Q: What chemical problem does this site on a SigE family RNA polymerase sigma factor pose?

A: A binder must cover a mostly helical surface that mixes acids, bases and greasy patches, burying the hydrophobic groups without stranding the charges. All structures and binding effects here come from computation, not measurement.

Q: The target sequence is: MRIRDRDSEFKDFYRHEAPRLRRLAVMLTGDSERASDLAQDTLIKMYTGWNRIRNDDPAPYARRVLVNLCRSAYRRRMLELRKAPAPPTDVVDKEGRVEEALRVAAALSALSTIQRAVVLLRFYEDMTQPEIAQVLDRPLNTVKSDLRRALEKLRPMLDDDIRESR

The starting antibody Fv is: VH: QVQLVQSGAEVKKPGASVKVSCKASGYIFVFASMHWVRQAPGQGLEWMGYIYPLDGETEYNQKFKDRVTMTRDTSTSTVYMELSSLRSEDTAVYYCARAKGSSPYIAYWGQGTLVTVSS VL: DVVMTQSPLSLPVTLGQPASISCRSSQSFGEYAAKTFFHWFQQRPGQSPRRLIYKLSKRASGVPDRFSGSGSGTDFTLKISRVEAEDVGVYYCSQVFDLPFTFGGGTKVEIK

Predicted starting complex, target first:
């Protein structure tokens, strides 16, 4: 007697990956409602293609799908609204941490979508630069350059926050 | 180069509380979860829980749920673990440990903090 | 809780000889779960643990190729093809599939 292996494996994947994909989507978009939708769309694509995907490393592939969906949604939004991305969701702490969270959110908002993706895959997902290049389907030297430029944008704001918050 | 530097050893009496700190450097602090794992003398490793510094969300081993609290201070890149109602069996080395990316698997360990509970 | 049972608890080995450490879980892992959530740590005397093998069979950075991990279902194995003096220490398997996350009881590798 054999239960469907596909559904059992996907349930394990979903249980462990859905919260992580949602967090990544929040950091990429700055909007918890939109992020939930994009994470769910990602998981639907993973389910639909599971028999093909399960034989490779599905977690990096899910990140590729999510990042592509976030980039497409961002481009459509910017064409309609002509405004800067919204800051991350209101995770508010009454003491000092509110200001730091807002400054980190503002720094992330200053990055292009691809720059956010590269920073988040590097530091949130702890991927190597070659792994990021493969996930994003982007030349390695371009990923190196994206990361360098993103870190330059982030460093002055984080340095100011650290100095002031002491 | 990720570094996790913990506060110094502590001696406590039964019924007291202890708060161990873990200062992180070498990465963007809010992006990685931090775990706490303890090791009683001559024994193995026991997972206590984790915290995500970005949003402060925690997950605790049910064994400790009513006694453990994990918090963070993003301005100092520091995570805290507080264990209350201490007993002699809580004598252990307490490690903070950073997950690798979004995965829960631990990749970097602090130096450990010995907490001794004696009457 | 998923119980991880290691054997042997103590493993005296002659330098240059192979060593094999077994870890058995109380719950069977499917192929995806094993490849994703099963790990090994090494703790040298007087040191913090360090990552050794992750995602079942992948060596962490700086881990020599004499270390290998494998397994499926409930049975997992760490092998050292030729033990060196620096390999002395305690080895722990770990699962991060179900809460609480759990470790094996440890296997102490010593040079005889």
């Amino acid at each position: 007697m054999r239960i469907r292996d596909r559904d059992s494996e996907f349930k394990d994947f979903y249980r462990h990956e859905a919260p992580r994909l949602r967090r990544l989507a929040v950091m990429l978009t700055g909007d918890s409602e939109r992020a939930s939708d994009l994470a769910q769309d990602t998981l639907i694509k993973m389910y639909t293609g599971w028999n093909r995907i399960r034989n490779d490393d599905p977690a990096p592939y899910a990140r590729r799908v999510l990042v592509n969906l976030c980039r497409s949604a961002y481009r459509r939004r910017m064409l309609e609204l002509r405004k800067a991305p919204a800051p991350p969701t209101d995770v508010v702490d009454k003491e000092g941490r509110v200001e730091e969270a807002l400054r980190v959110a503002a720094a992330l908002s200053a990055l292009s979508t691809i720059q956010r993706a590269v920073v988040l895959l590097r530091f949130y997902e702890d991927m190597t630069q070659p792994e990021i290049a493969q996930v994003l389907d982007r030349p390695l030297n371009t990923v190196k350059s994206d990361l360098r430029r993103a870190l330059e944008k982030l460093r002055p704001m984080l340095d100011d926050d650290i100095r002031e918050s002491r | 180069q990720v570094q996790l530097v913990q506060s110094g050893a502590e001696v406590k009496k039964p019924g007291a509380s202890v708060k161990v700190s873990c200062k992180a450097s070498g990465y963007i602090f809010v992006f990685a979860s931090m775990h706490w794992v303890r090791q009683a003398p001559g024994q193995g490793l026991e997972w206590m829980g984790y915290i995500y510094p970005l949003d402060g969300e925690t997950e605790y081993n049910q064994k400790f749920k009513d006694r453990v609290t994990m918090t963070r201070d993003t301005s100092t890149s520091t995570v805290y673990m507080e264990l209350s109602s201490l007993r002699s069996e809580d004598t252990a080395v307490y490690y903070c440990a950073r997950a690798k990316g979004s995965s829960p698997y631990i990749a970097y360990w602090g130096q450990g903090t010995l907490v001794t509970v004696s009457s | 809780d998923v119980v991880m049972t290691q054997s042997p608890l103590s493993l005296p080995v002659t330098l240059g000889q192979p060593a094999s450490i077994s870890c058995r879980s109380s719950q069977s892992f499917g192929e995806y779960a094993a490849k994703t959530f099963f790990h090994w740590f090494q703790q040298r005397p007087g040191q913090s643990p360090r990552r050794l093998i992750y995602k079942l069979s992948k060596r962490a950075s700086g881990v020599p190729d004499r270390f290998s991990g494998s397994g499926s279902g409930t049975d997992f194995t760490l092998k050292i093809s030729r033990v060196e003096a620096e390999d002395v220490g305690v080895y722990y398997c770990s699962q991060v599939f179900d809460l609480p996350f759990t470790f094996g009881g440890g296997t102490k590798v010593e040079i005889k």

How are residues named?

A: Numbering is sequential along each chain. Binder residues carry HC (heavy chain) or LC (light chain); unlabelled residues are the target's. The baseline is the best design so far.

Q: One variant combines HC F to L at position 31, HC E to R at 57 and LC F to G at 97. The old residues respectively cover M27, L120, F123 and Y124, graze R23, and contact D12 and H16. Is it predicted to bind more strongly?

A: No, it appears weaker. The pose shifts, HC L31 keeps only F123, HC R57 nears the like-charged R97, and LC G97 loses contact. Reduced burial and repulsion may both contribute.

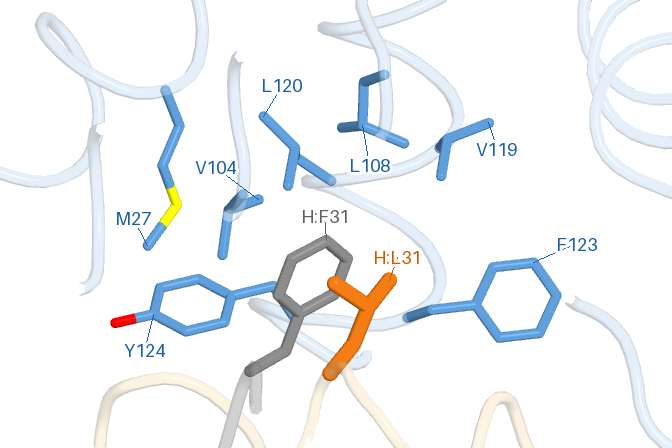
HC F to L at position 31 near M27, L120, F123 and Y124, with the old side chain gray, the new orange and target residues blue. The close-ups each come from a single predicted structure, whose polar contacts are dashed; the discussion ignores those that don't recur across predictions.

Q: LC Y32, in CDR-L1, lies against E9, D12, F13 and P58. Does Y to I at position 32 gain or lose affinity?

A: Neither, as modelled. Isoleucine meets W50 and R54 instead, perhaps trading one patch for an equivalent one.

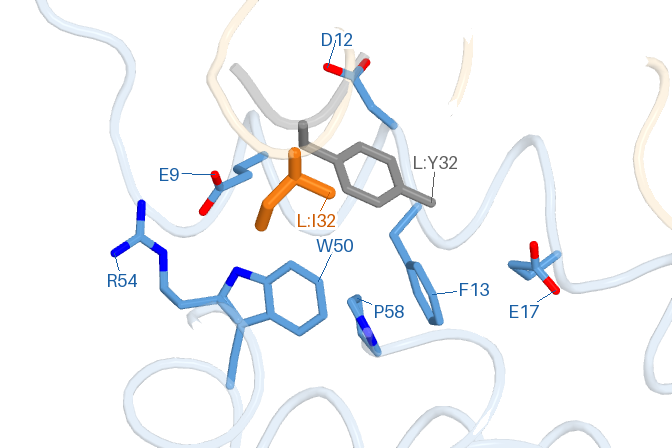
LC Y to I at position 32 near F13, W50, R54 and P58.

Q: HC Y52, in CDR-H2, rests on R23. Would Y to M at position 52 bind better or worse?

A: Better, by prediction, so it becomes the baseline. Methionine still meets R23, and HC L54 gains a backbone hydrogen bond with E100. A flexible side chain may let the loop settle.

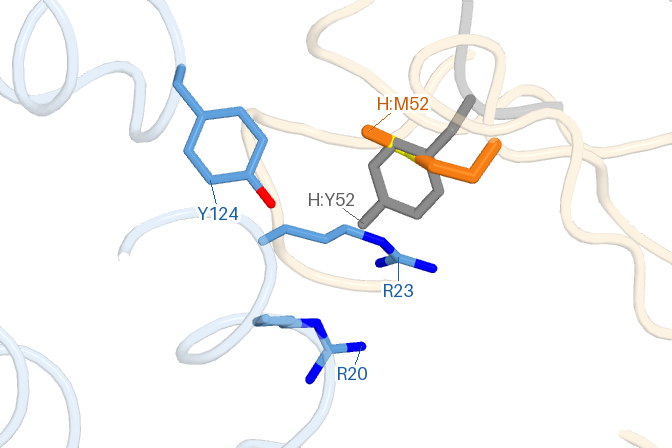
HC Y to M at position 52 near R20, R23 and Y124.

Q: LC F97, in CDR-L3, contacts D12 and H16 and hydrogen-bonds through its backbone to R15 and H16. Does F to A at position 97 strengthen binding?

A: Yes, it is predicted to, and it is carried forward. Both backbone bonds survive, and HC D55 gains a salt bridge with R22. The ring may have crowded this polar spot.

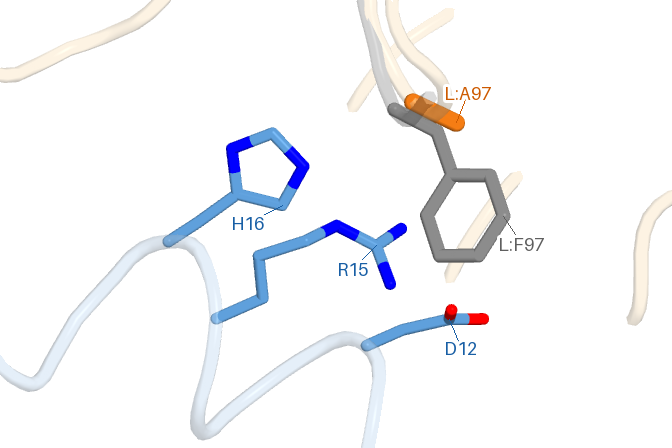
LC F to A at position 97 near D12, R15 and H16.

Q: LC D98 pairs with R15 but sits near the acidic D12. Does D to Y at position 98 lose or gain affinity?

A: Neither is predicted. Tyrosine lies against both residues, so packing and relieved repulsion may offset the lost salt bridge.

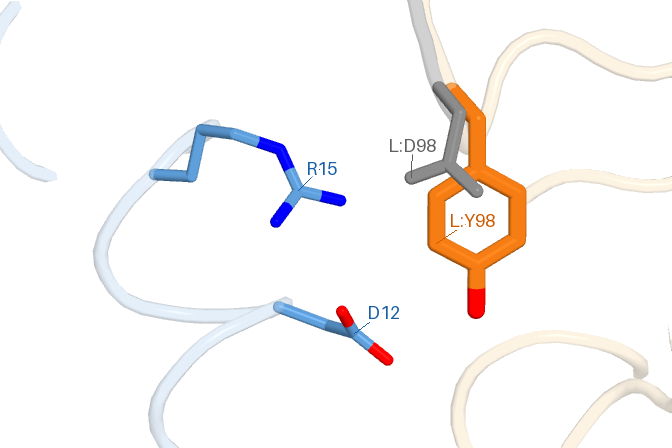
LC D to Y at position 98 near D12 and R15.

Q: HC A107, in CDR-H3, has no lasting target contact. Is A to G at position 107 better or worse?

A: About the same, as computed. Glycine also stays off the target, which probably explains the indifference.

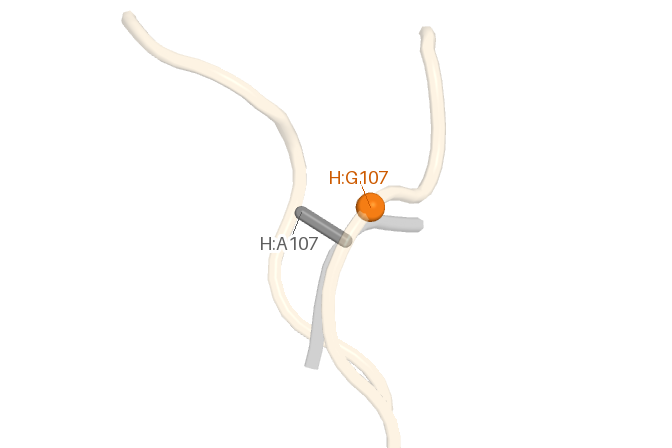
HC A to G at position 107, with no target residue close enough to draw.

Q: LC F101 touches H16. Is F to L at position 101 expected to bind more strongly?

A: No, it appears comparable. Leucine loses H16, suggesting that this contact contributes little.

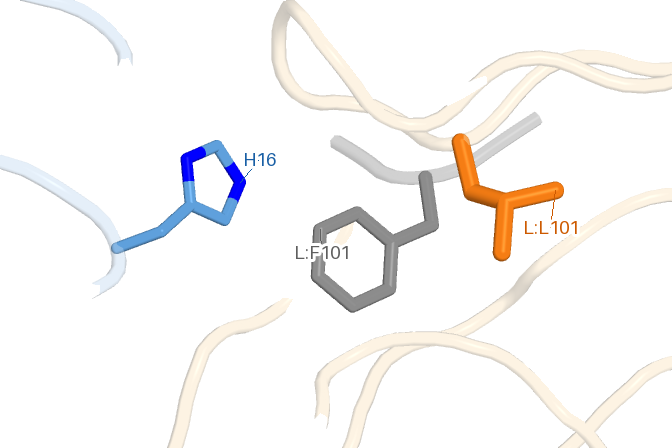
LC F to L at position 101 near H16.

Q: Take HC P to V at position 53, LC F to L at 37 and LC A to G at 97. The old residues respectively brush E100, rest on H16, and form backbone bonds with R15 and H16. Gain or loss?

A: A large predicted loss. Both LC positions keep their contacts, but the pose moves and HC L54 loses R23 and its bond to E100. Removing proline or adding glycine may loosen the loops, though neither change is isolated.

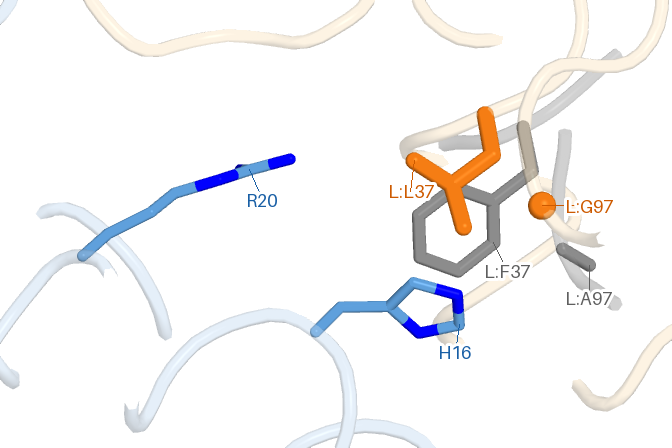
LC A to G at position 97 and LC F to L at 37, near H16 and R20.

Q: Another variant has HC A to G at position 107, LC G to N at 30 and LC F to L at 38, none previously in steady contact. Better or worse?

A: Better in the model, and all three enter the baseline. LC N30 hydrogen-bonds to S8 and D12 and lies against E9, while the other two stay off the target. An uncharged amide plausibly suits this acidic helix, but credit cannot be separated.

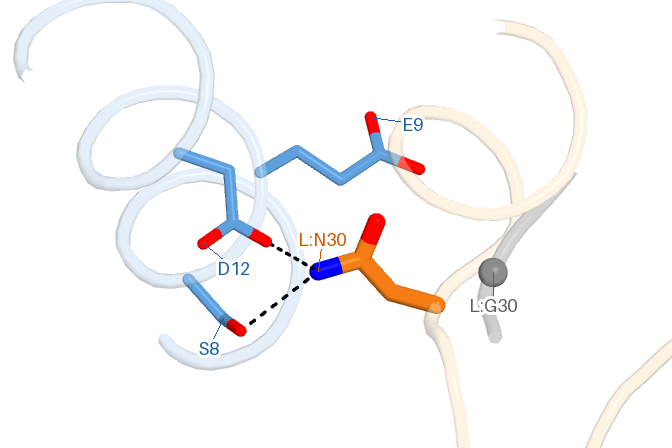
LC G to N at position 30 near S8, E9 and D12.

Q: HC M52 rests on R23. Does M to Y at position 52 bind more strongly?

A: No, it is predicted to be weaker. Tyrosine still meets R23, but HC V30 loses E100. Again the ring seems to hinder how neighbouring residues sit.

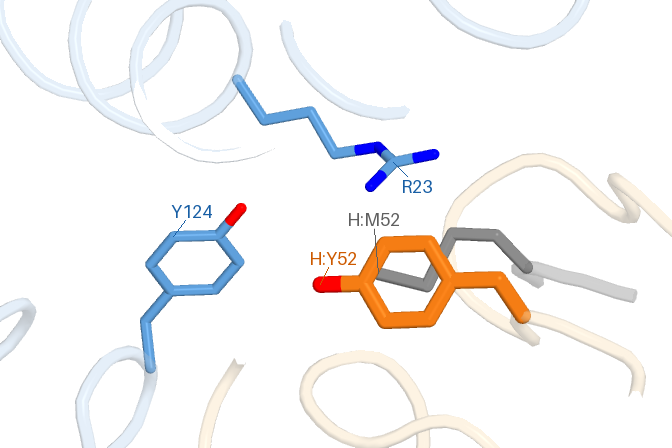
HC M to Y at position 52 near R23 and Y124.

Q: HC L54 contacts R23, M27, E100 and A101. Does L to G at position 54 gain or lose affinity?

A: It loses predicted affinity. Glycine only skims E100, the pose shifts, and HC F31 and HC M52 lose M27 and R23 respectively. Leucine probably anchors this region.

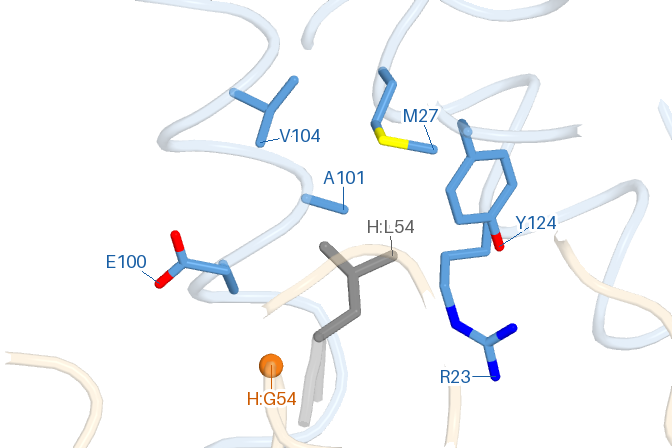
HC L to G at position 54 near R23, M27, E100 and A101.

Q: LC F37 leans on H16. Would F to L at position 37 alone be better or worse?

A: Neither, by prediction. Leucine keeps the contact, so an aromatic ring seems unnecessary.

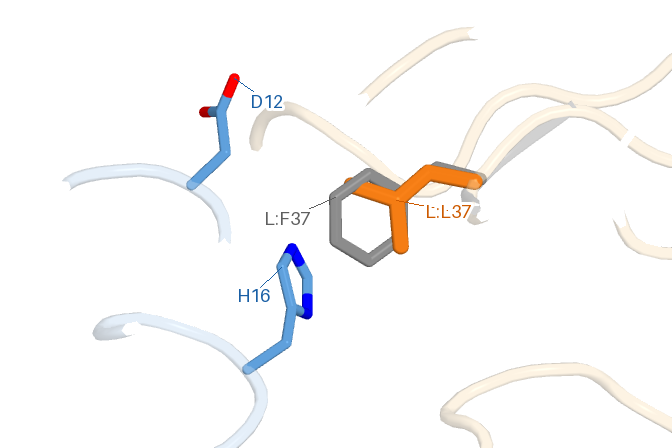
LC F to L at position 37 near D12 and H16.

Q: LC E31 pairs with R54 but lies near E9. Is E to S at position 31 predicted to strengthen binding?

A: No, it looks comparable. Serine just brushes E9, and losing an attraction and a repulsion together may cancel out.

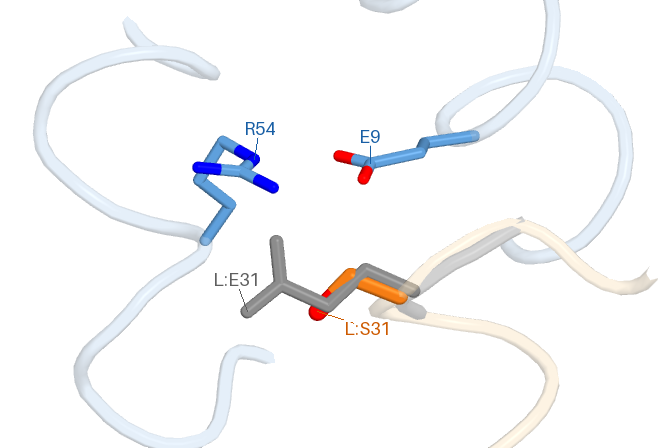
LC E to S at position 31 near E9 and R54.

Q: HC S102, in CDR-H3, nestles against R20 and Y124, bonding to both through its backbone and also to E125. Does S to W at position 102 gain or lose?

A: It loses, as modelled. Tryptophan reaches A59, P60, E125 and M127 but gives up R20 and Y124. It is probably too large for serine's polar niche.

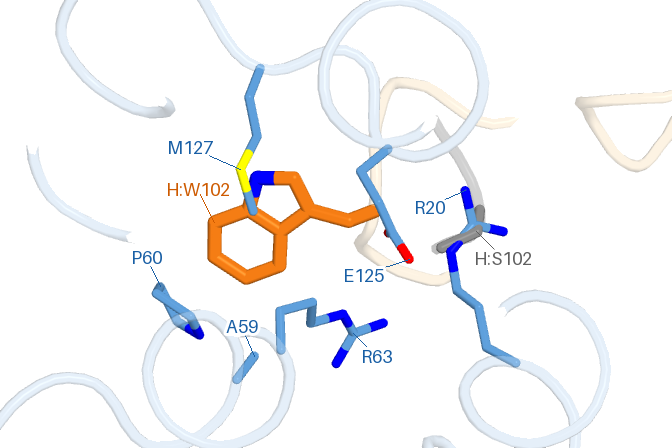
HC S to W at position 102 near R20, P60, E125 and M127, with the old binder laid onto the new pose.

Q: LC Y32 now contacts E9, D12, F13, W50 and P58, with a backbone bond to E9. Is Y to W at position 32 better or worse?

A: Worse, by prediction. Tryptophan keeps only D12, F13 and P58, and LC E31 loses its bridge to R54. Since isoleucine was tolerated earlier, excess bulk is a likely cause.

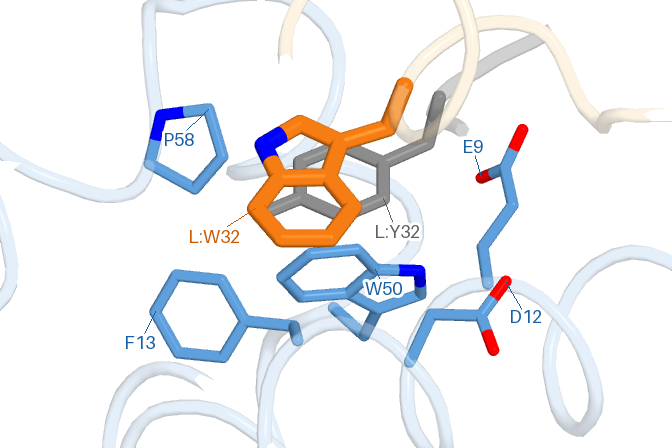
LC Y to W at position 32 near E9, F13, W50 and P58.

Q: LC A33 grazes D12. Does A to F at position 33 bind more strongly?

A: No, the prediction is weaker binding. The ring meets R4 and D12, but LC N30 loses both hydrogen bonds, apparently a poor exchange.

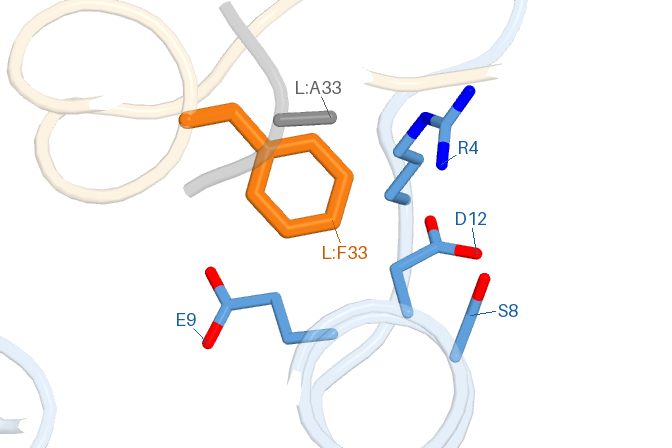
LC A to F at position 33 near R4, S8 and D12.

Q: Consider HC S to N at position 103, LC N to S at 30 and LC Y to I at 32. The first barely reaches R20, the second bonds to S8 and D12, and the third spans E9, D12, F13, W50 and P58. Gain or loss?

A: A large computed loss. HC N103 makes no steady contact, LC S30 holds only E9, and LC I32 meets just R54 and P58. The grip on the N-terminal helix probably weakens, though no single change can be blamed.

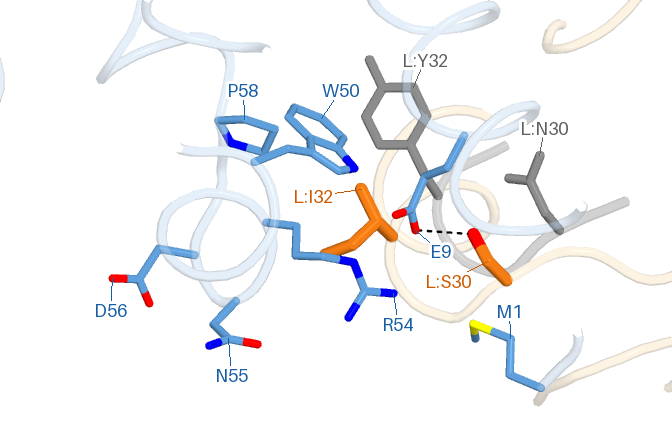
LC Y to I at position 32 and LC N to S at 30, near E9, R54 and P58.

Q: Which design is best overall?

A: The one with HC M52, HC G107, LC N30, LC L38 and LC A97, predicted to bind far better than the start: VH: QVQLVQSGAEVKKPGASVKVSCKASGYIFVFASMHWVRQAPGQGLEWMGYIMPLDGETEYNQKFKDRVTMTRDTSTSTVYMELSSLRSEDTAVYYCARAKGSSPYIGYWGQGTLVTVSS VL: DVVMTQSPLSLPVTLGQPASISCRSSQSFNEYAAKTFLHWFQQRPGQSPRRLIYKLSKRASGVPDRFSGSGSGTDFTLKISRVEAEDVGVYYCSQVADLPFTFGGGTKVEIK

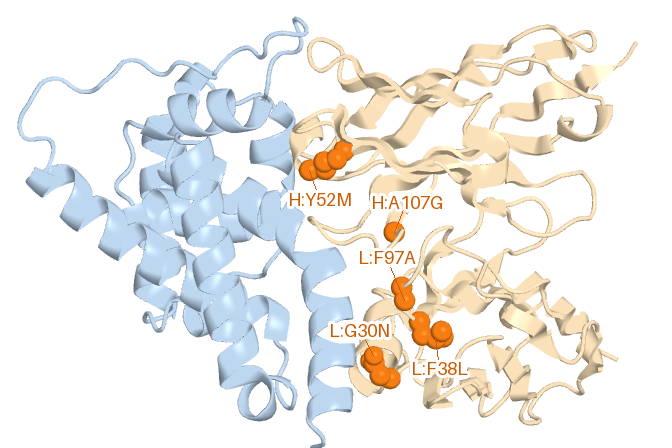
The final complex, target pale blue and binder pale orange, with side chains that differ from the start as orange spheres.

Q: What does this target want from a binder?

A: The predictions favor hydrophobic cover around M27 from HC L54 and probably HC F31, flexible HC M52 against R23, and small, polar HC S102 among R20, Y124 and E125. They favor alanine over phenylalanine at LC 97, where the backbone holds R15 and H16. The acidic helix seems suited to LC N30 beside LC Y32, while LC 31, 37, 98 and 101 tolerate the substitutions tried. They disfavor stripping the HC 54 side chain or putting bulkier rings at HC 52, HC 102, LC 32 and LC 33.